# Minibinder design against a bacterial DUF1579 domain-containing protein

Target, a bacterial DUF1579 domain-containing protein: MKSLCLAMLMSAVVAAPQPSAARSDSPPPQTPAAPHHGQRDFDWEIGTWDTRLKRLREPLSGKTEWLEYAGTSVVKQVMDGRANLVELDVRGSAGRITGVSLRLYQPASGQWTLHFANLANGLMTEPMHGSFKDGQGSFYGQDTVHGRVVPVRFLMVPAGAGQWRFEQAYSADGGQHWETNWIAIDTRRKQ

Starting binder: SLEELIERQLRFLERLWKADFRRMARHGKFGEEEFQRDFRAFAKAQEFLQSLLKAIRRRRRKRKR

Predicted starting complex, target first:
């Protein structure tokens, strides 16, 4: 029922401003700086990893060619866990991917933002937002593909034996079906 | 033209979505369910307008033949 109302509203009000009368805030937060353990969500990732990565050459195109890369990821804690920085350096037959990812903790909500920059062009992506639940990270953002704005999902999942799996996916239908276009398997390097 | 009107509506729709996404992210209450519900509604509207635009452009090419 509410989804139908939202759909009708988006159809009917593309050109009209929305009243904001129903968004009254609850009382001011008492003590938003709450759980310390949220700040520890990325402790598992600190260190050096051997990375095997593949990405879809043309996401949302109907084509299924994957490009494979291998190399390293180095993750450093920043500001006592309030942030962390990933250095990605992988290469394969299609070239080299060098990038950085900055993760920032939001104490008031217990959530994280994820930022990525490909060093080939030095531009930072729009942030993704999410958190860890049951030992798994789920993060969401948006991108533009062929002139369409699409949702982006990024998952961080334990894969056993000192390994973690990272998946990025796009959806052409608003989140009903997801096409994975980036898969990385990180294996902790000893030391 | 109709094409121009549809293109304008697509741009407005994208602006509305971006504002909604920033609102969800800014208040520290980002929720997967709200994100997916709102994006699904936006995606249906976007798909409809883009399909109309594609049909109009296809008709133009046939008239030029």
């Amino acid at each position: 029922m509410k989804s139908l109302c939202l759909a009708m509203l988006m159809s009917a009000v593309v050109a009209a401003p929305q009243p904001s009368a129903a968004r009254s805030d609850s009382p001011p937060p008492q003590t938003p700086a709450a759980p310390h353990h949220g700040q520890r969500d990325f402790d598992w990732e600190i260190g050096t990893w051997d990375t095997r990565l593949k990405r879809l050459r043309e996401p949302l195109s109907g084509k299924t060619e994957w490009l494979e890369y291998a190399g390293t990821s180095v993750v450093k804690q920043v500001m006592d866990g309030r942030a962390n920085l990933v250095e990605l350096d992988v290469r394969g037959s299609a070239g080299r991917i060098t990038g950085v990812s900055l993760r920032l903790y939001q104490p008031a909500s217990g959530q994280w933002t994820l930022h990525f920059a490909n060093l080939a062009n030095g531009l930072m992506t729009e942030p993704m937002h999410g958190s860890f639940k049951d030992g798994q990270g789920s993060f969401y953002g948006q991108d533009t593909v062929h002139g369409r704005v699409v949702p982006v999902r990024f998952l961080m999942v334990p894969a056993g034996a000192g390994q973690w799996r990272f998946e990025q996916a796009y959806s052409a239908d608003g989140g009903q079906h997801w096409e994975t276009n980036w898969i990385a398997i990180d294996t902790r390097r000893k030391q | 033209s109709l094409e121009e009107l549809i293109e304008r509506q697509l741009r407005f729709l994208e602006r509305l979505w971006k504002a909604d996404f920033r609102r969800m992210a800014r208040h520290g209450k980002f929720g997967e369910e709200e994100f997916q519900r709102d994006f699904r509604a936006f995606a249906k509207a976007q798909e409809f307008l883009q399909s109309l635009l594609k049909a109009i452009r296809r008709r133009r090419r046939k008239r030029k033949r």

All structures and binding effects here came from computation rather than measurement.

Round 1. The starting binder, the first template, received Phe35→Ala, Ala43→Lys and Lys44→His in its second helix. Phe35 had rested against the target's Tyr140 and Pro151, Ala43 had grazed its Gly174, and Lys44 had no lasting contact. The set was predicted to be very harmful and was dropped. The variant could not be placed reliably on the target. Removing the ring at 35 plausibly emptied a hydrophobic contact, though a long lysine at 43 may also have crowded the interface.

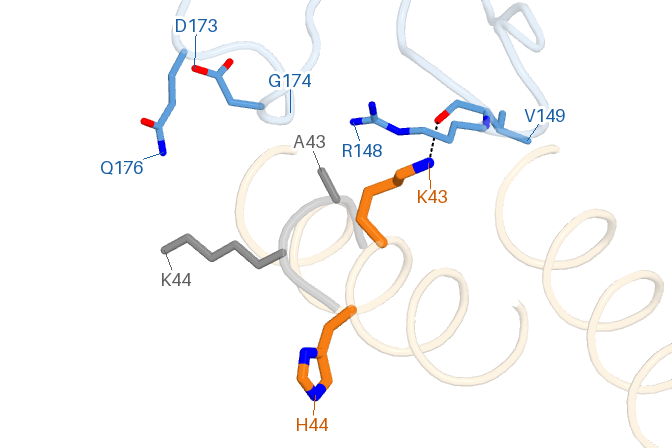
Ala43→Lys and Lys44→His with target Arg148, Val149 and Gly174, showing old side chains in gray, new ones in orange and target residues in blue. Dashes in these pictures mark polar contacts in a single prediction; the description keeps to bonds found in a majority of the models.

Round 2. The swaps were Phe12→Leu, Arg37→Ile and Arg40→Gly. Of these binder residues, only Arg40 had a regular contact, with target Gln176. Together they were predicted to be strongly harmful, and the template stayed. No clear binding mode emerged. Glycine at 40 may have both removed that contact and loosened the second helix.

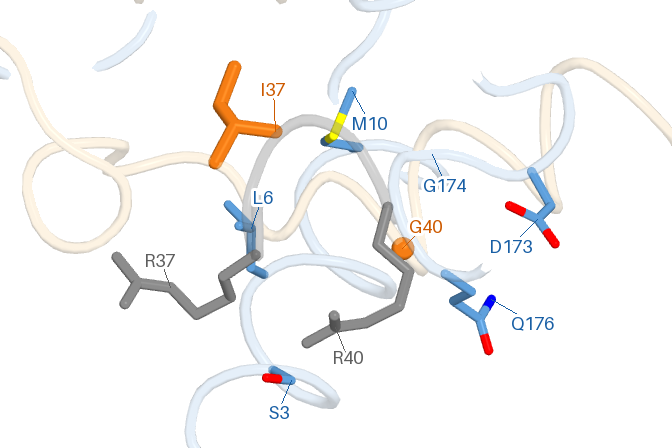
Arg40→Gly and Arg37→Ile, overlaid on the template's pose, with target Asp173, Gly174 and Gln176.

Round 3. Phe35→Leu was combined with Asp38→Leu and Arg60→Lys. Phe35 had covered target Tyr140 and Pro151, while the other two made no steady contact. The combination, predicted to be harmful, was discarded. Its position on the target was uncertain. Leucine is hydrophobic but may not replace a flat ring against tyrosine and proline.

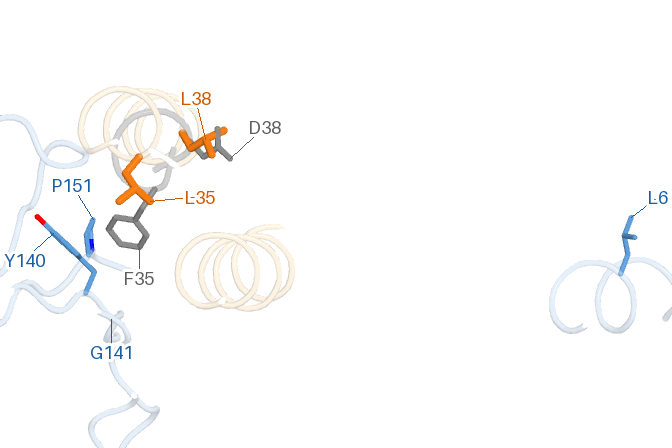
Phe35→Leu and Asp38→Leu with target Tyr140, Gly141 and Pro151.

Round 4. Phe30→Gly changed the loop between the binder's helices. Phe30 had lain against target His129 and Tyr140, and its backbone had hydrogen-bonded to Gln111. This swap alone was predicted to be harmful and was not kept. The variant found no dependable placement, probably because glycine removed the aromatic packing and made the loop more flexible.

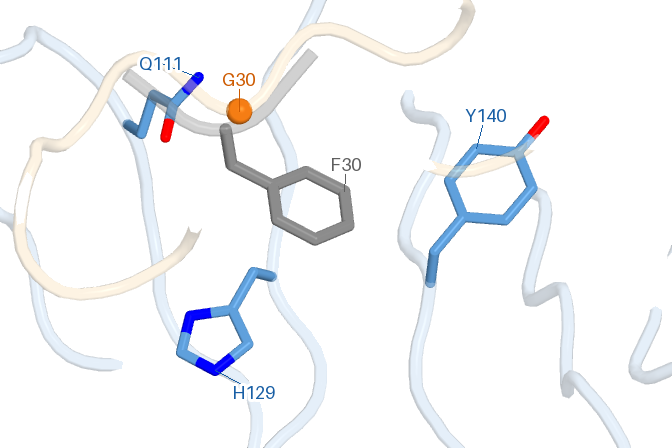
Phe30→Gly, overlaid on the template's pose, with target Gln111, His129 and Tyr140.

Round 5. Gly28→Ile, Phe39→Met and Phe42→Tyr came together. Gly28 had brushed target Ser109 and Gln111, Phe39 had spanned Val149, Val150 and Pro151, and Phe42 had leaned on Val149. The template stood, as the trio was predicted to be harmful. The new contacts could not be established. A stiffer loop, a lost ring or a hydroxyl near a nonpolar patch could each have been responsible.

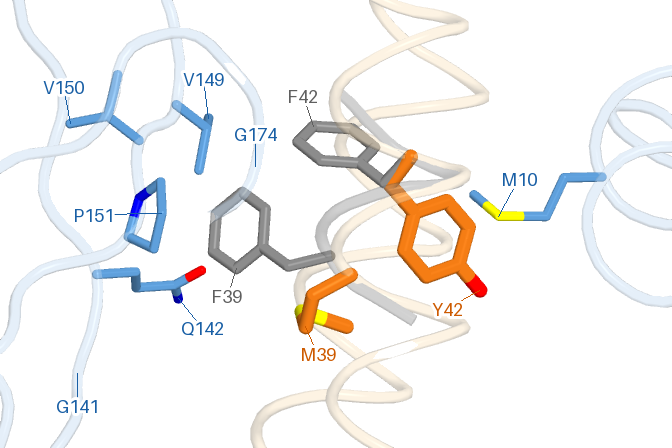
Phe39→Met and Phe42→Tyr, overlaid on the template's pose, with target Val149, Val150 and Pro151.

Round 6. Leu13→Phe, Arg23→Glu and Ala41→Ser altered binder positions that had no consistent contact with the target. They were predicted to be very harmful and were set aside. The variant had no trustworthy placement, and the earlier contacts did not explain why. An effect on the binder's own fold was one possibility.

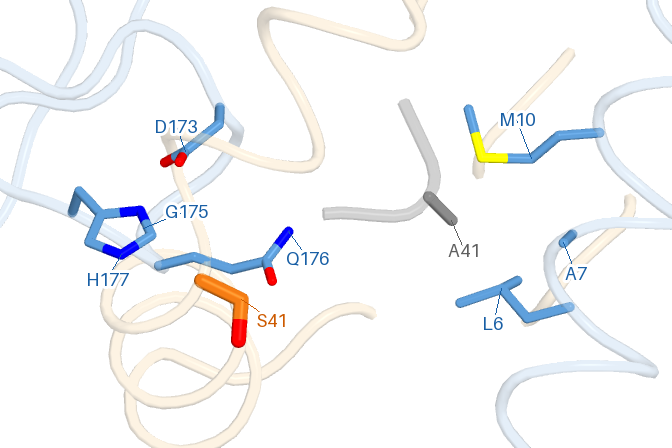
Ala41→Ser, overlaid on the template's pose, with target Asp173, Gly175 and Gln176.

Round 7. Phe42→His replaced a binder ring that had sat against target Val149. The swap was predicted to be harmful, leaving the template unchanged. How the variant would dock was unclear. Histidine is smaller and more polar than phenylalanine, so it was probably a poorer partner for the valine's methyl groups.

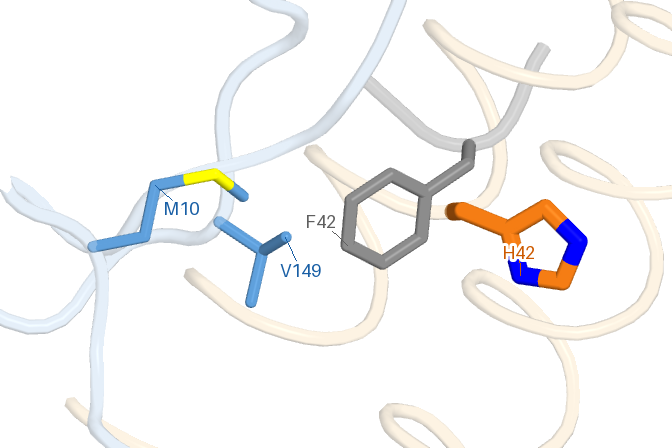
Phe42→His with target Met10 and Val149.

Round 8. Lys29→Pro changed a binder loop residue with no lasting target contact. It was predicted to be helpful, and the variant became the template. The binder settled differently, with Pro29 against target Gln111. Binder Ala25 gained a backbone hydrogen bond to Gln111, Phe30 gained packing against the same residue, and Phe21 reached Tyr140. Proline restricts the backbone and may have held the loop in a shape that suited this surface.

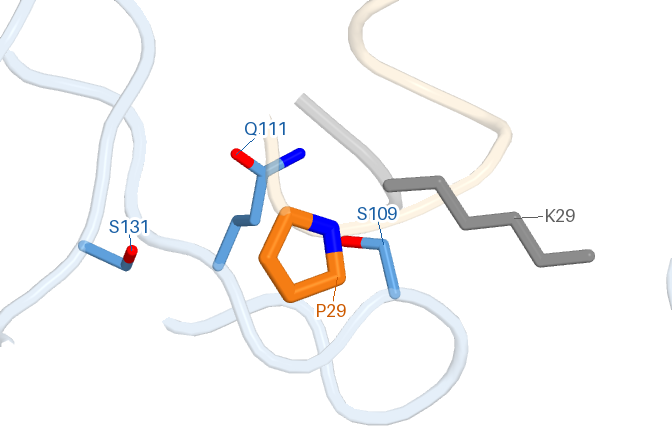
Lys29→Pro, with the old binder overlaid on the new pose, and target Ser109, Gln111 and Ser131.

Round 9. Leu13→Val, Arg40→Met and Glu47→Asp were made on the Pro29 template. Arg40 had only skimmed target Gln176, and the other two had no regular partner. Predicted to be helpful, all three swaps were carried forward. Met40 lay against target Gly174 and Gln176, Asp47 formed a salt bridge with Arg148, and Val13 remained uninvolved. The binder moved, and its Glu14 left target Val149. The flexible, uncharged methionine and the new charge pair were both plausible contributors, but neither was tested alone.

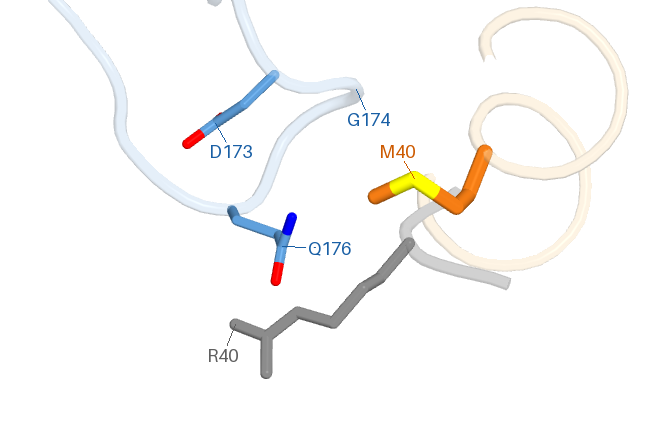
Arg40→Met with target Asp173, Gly174 and Gln176.

Round 10. Gly28→Asn was made in the binder loop, where the glycine's backbone had hydrogen-bonded to target Gln111. This single swap was predicted to be severely harmful and was rejected. No reliable complex emerged. The turn may have needed glycine's backbone freedom, or had little room for a side chain.

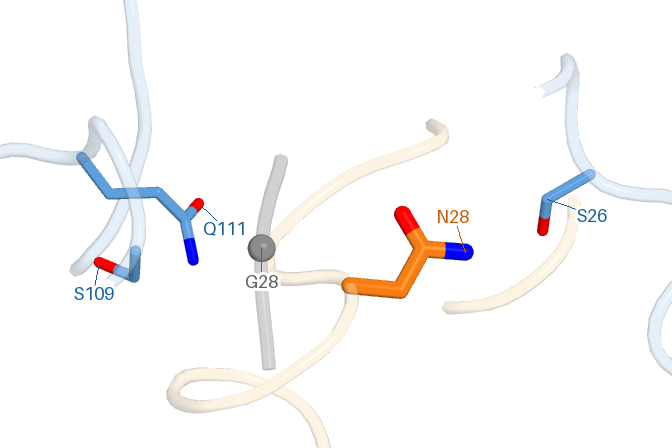
Gly28→Asn, overlaid on the template's pose, with target Ser109 and Gln111.

Round 11. The swaps were Trp17→Tyr, Gln36→Leu and Phe39→Trp. Trp17 had hydrogen-bonded to target Gln142, Gln36 had touched Gly175 and hydrogen-bonded to its backbone, and Phe39 had covered Val149 through Pro151. The set was predicted to be very harmful, so the template was retained. Tyr17 hardly reached Gln142, and Leu36 met Gly175 and Trp178 without a hydrogen bond. Trp39 extended its contacts to Gln142 and Gly174. As the binder repositioned, its Glu14 regained target Val149, but its Lys18 lost a salt bridge to Glu126. The added packing apparently did not make up for the lost polar bonds.

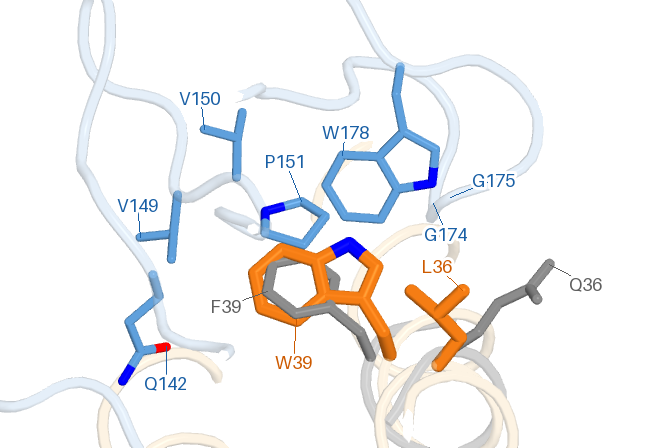
Phe39→Trp and Gln36→Leu, with the old binder overlaid on the new pose, and target Gln142, Pro151, Gly175 and Trp178.

Round 12. Asp20→Ser and Arg23→His accompanied Phe42→Met. Binder Asp20 had no steady partner, Arg23 had grazed the target's Ser20, and Phe42 had rested on its Val149. This variant was dropped because the swaps were predicted to be highly harmful. It could not be docked with confidence. Losing the ring at 42 was a plausible cause, as in round 7, though the first-helix swaps may have contributed.

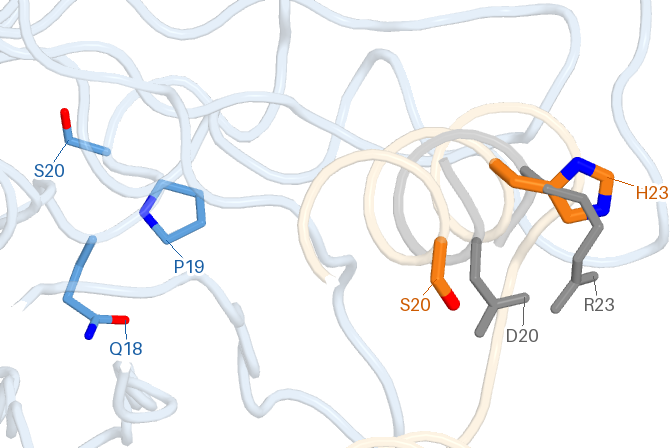
Arg23→His and Asp20→Ser with target Gln18, Pro19 and Ser20.

Round 13. Leu5→Glu, Phe35→Leu and Phe48→Ala were combined. Only Phe35 had engaged the target, at Tyr140 and Pro151. The changes were predicted to be very harmful and were not adopted. Leu35 kept Tyr140 but lost Pro151, while Glu5 and Ala48 stayed out of contact. In the altered pose, binder Trp17 traded its hydrogen bond to Gln142 for packing against Val149 and Pro151, and Glu14 met Val149. Binder Lys18 lost target Glu126, and Phe30 lost Gln111. Leucine seemed too small to span both partners, although removing hydrophobic side chains at 5 and 48 might also have weakened the fold.

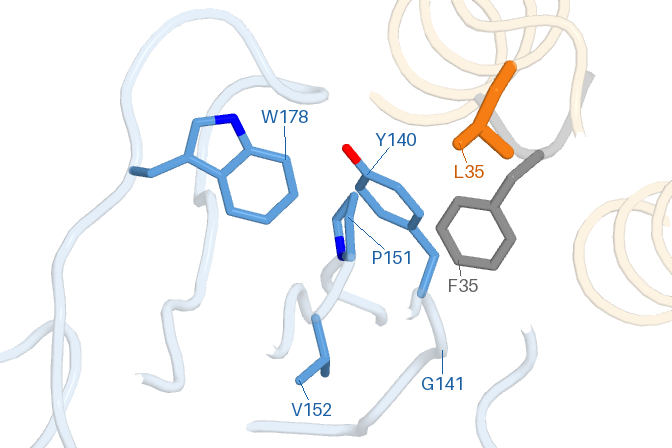
Phe35→Leu with target Tyr140, Pro151 and Trp178.

Round 14. Ala25→Val, His27→Ala and Gln50→Leu were tried together. Ala25 had touched target His129 and hydrogen-bonded through its backbone to Gln111. His27 had no regular contact, and Gln50 had hydrogen-bonded to the backbone of target Gly147. The group was predicted to be helpful and gave the next template. Val25 kept both interactions, Ala27 stayed clear, and Leu50 lay against target Arg148. With a change in pose, binder Phe21 left Gly141, Phe30 left Gln111, and Gln36 lost its hydrogen bond to Gly175. Fuller packing on His129 or on the aliphatic stem of Arg148 may have outweighed these losses, but the credit could not be divided.

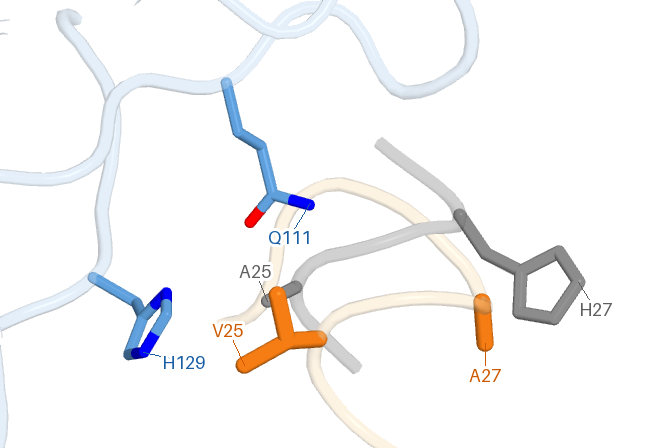
Ala25→Val and His27→Ala with target Gln111 and His129.

Round 15. Gly28→Val replaced the loop glycine whose backbone had bonded to target Gln111. The swap was predicted to be harmful, and the template was kept. Val28 preserved that bond, but the binder shifted. Its Phe21 regained target Gly141 and its Phe30 regained Gln111, while its Glu14 lost a hydrogen bond to Gln142. As with isoleucine and asparagine, a side chain here may have strained the turn.

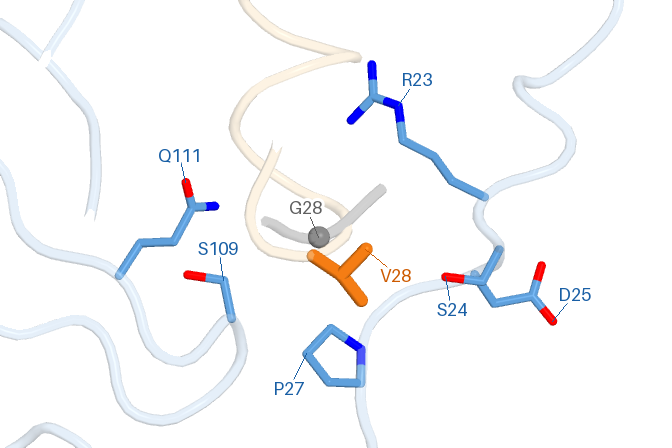
Gly28→Val, with the old binder overlaid on the new pose, and target Ser109 and Gln111.

The best design was the round 14 template, carrying Leu13→Val, Ala25→Val, His27→Ala, Lys29→Pro, Arg40→Met, Glu47→Asp and Gln50→Leu. It was predicted to be a large improvement on the start, with a confidently modelled interface.

Final binder: SLEELIERQLRFVERLWKADFRRMVRAGPFGEEEFQRDFMAFAKAQDFLLSLLKAIRRRRRKRKR

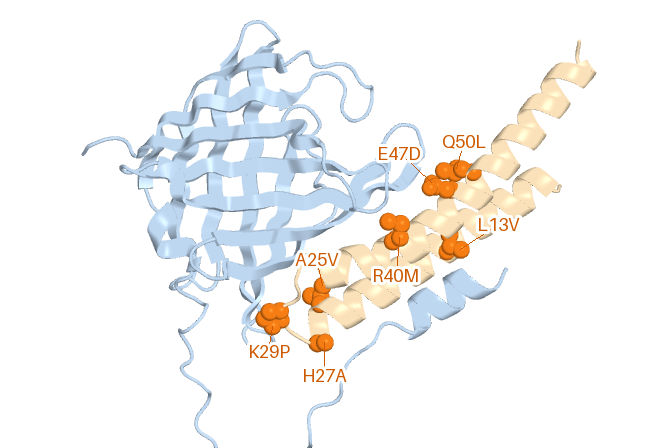
The final complex, with the target pale blue, the binder pale orange and side chains that differ from the start as orange spheres.

The predictions favored a binder that laid aromatic rings across the target's strands: Phe21 on His129, Phe30 on His129 and Tyr140, Phe35 on Tyr140 and Pro151, Phe39 on Val149 through Pro151, and Phe42 on Val149. Single swaps supported Phe30 and Phe42, whereas Phe35 and Phe39 were changed only alongside other residues, and Phe21 was never varied. In the binder loop, the predictions favored Gly28 followed by Pro29, both meeting target Gln111.

Polar binder residues surrounded this core. Glu14 and Trp17 hydrogen-bonded to target Gln142, and Gln46 to the backbone of Val149. Glu32 hydrogen-bonded to Tyr140 and Trp178 and formed a salt bridge with Arg153, while Lys18 paired with Glu126 and Asp47 with Arg148. At the edges, the favored combinations put nonpolar side chains on the target: Val25 on His129, Met40 on Gly174 and Gln176, and Leu50 on Arg148.

The predictions argued against replacing Gly28, against smaller or more polar substitutes for the interface phenylalanines, and against trading several polar bonds for extra bulk. They also gave no reason to assume that positions away from the target could be changed freely.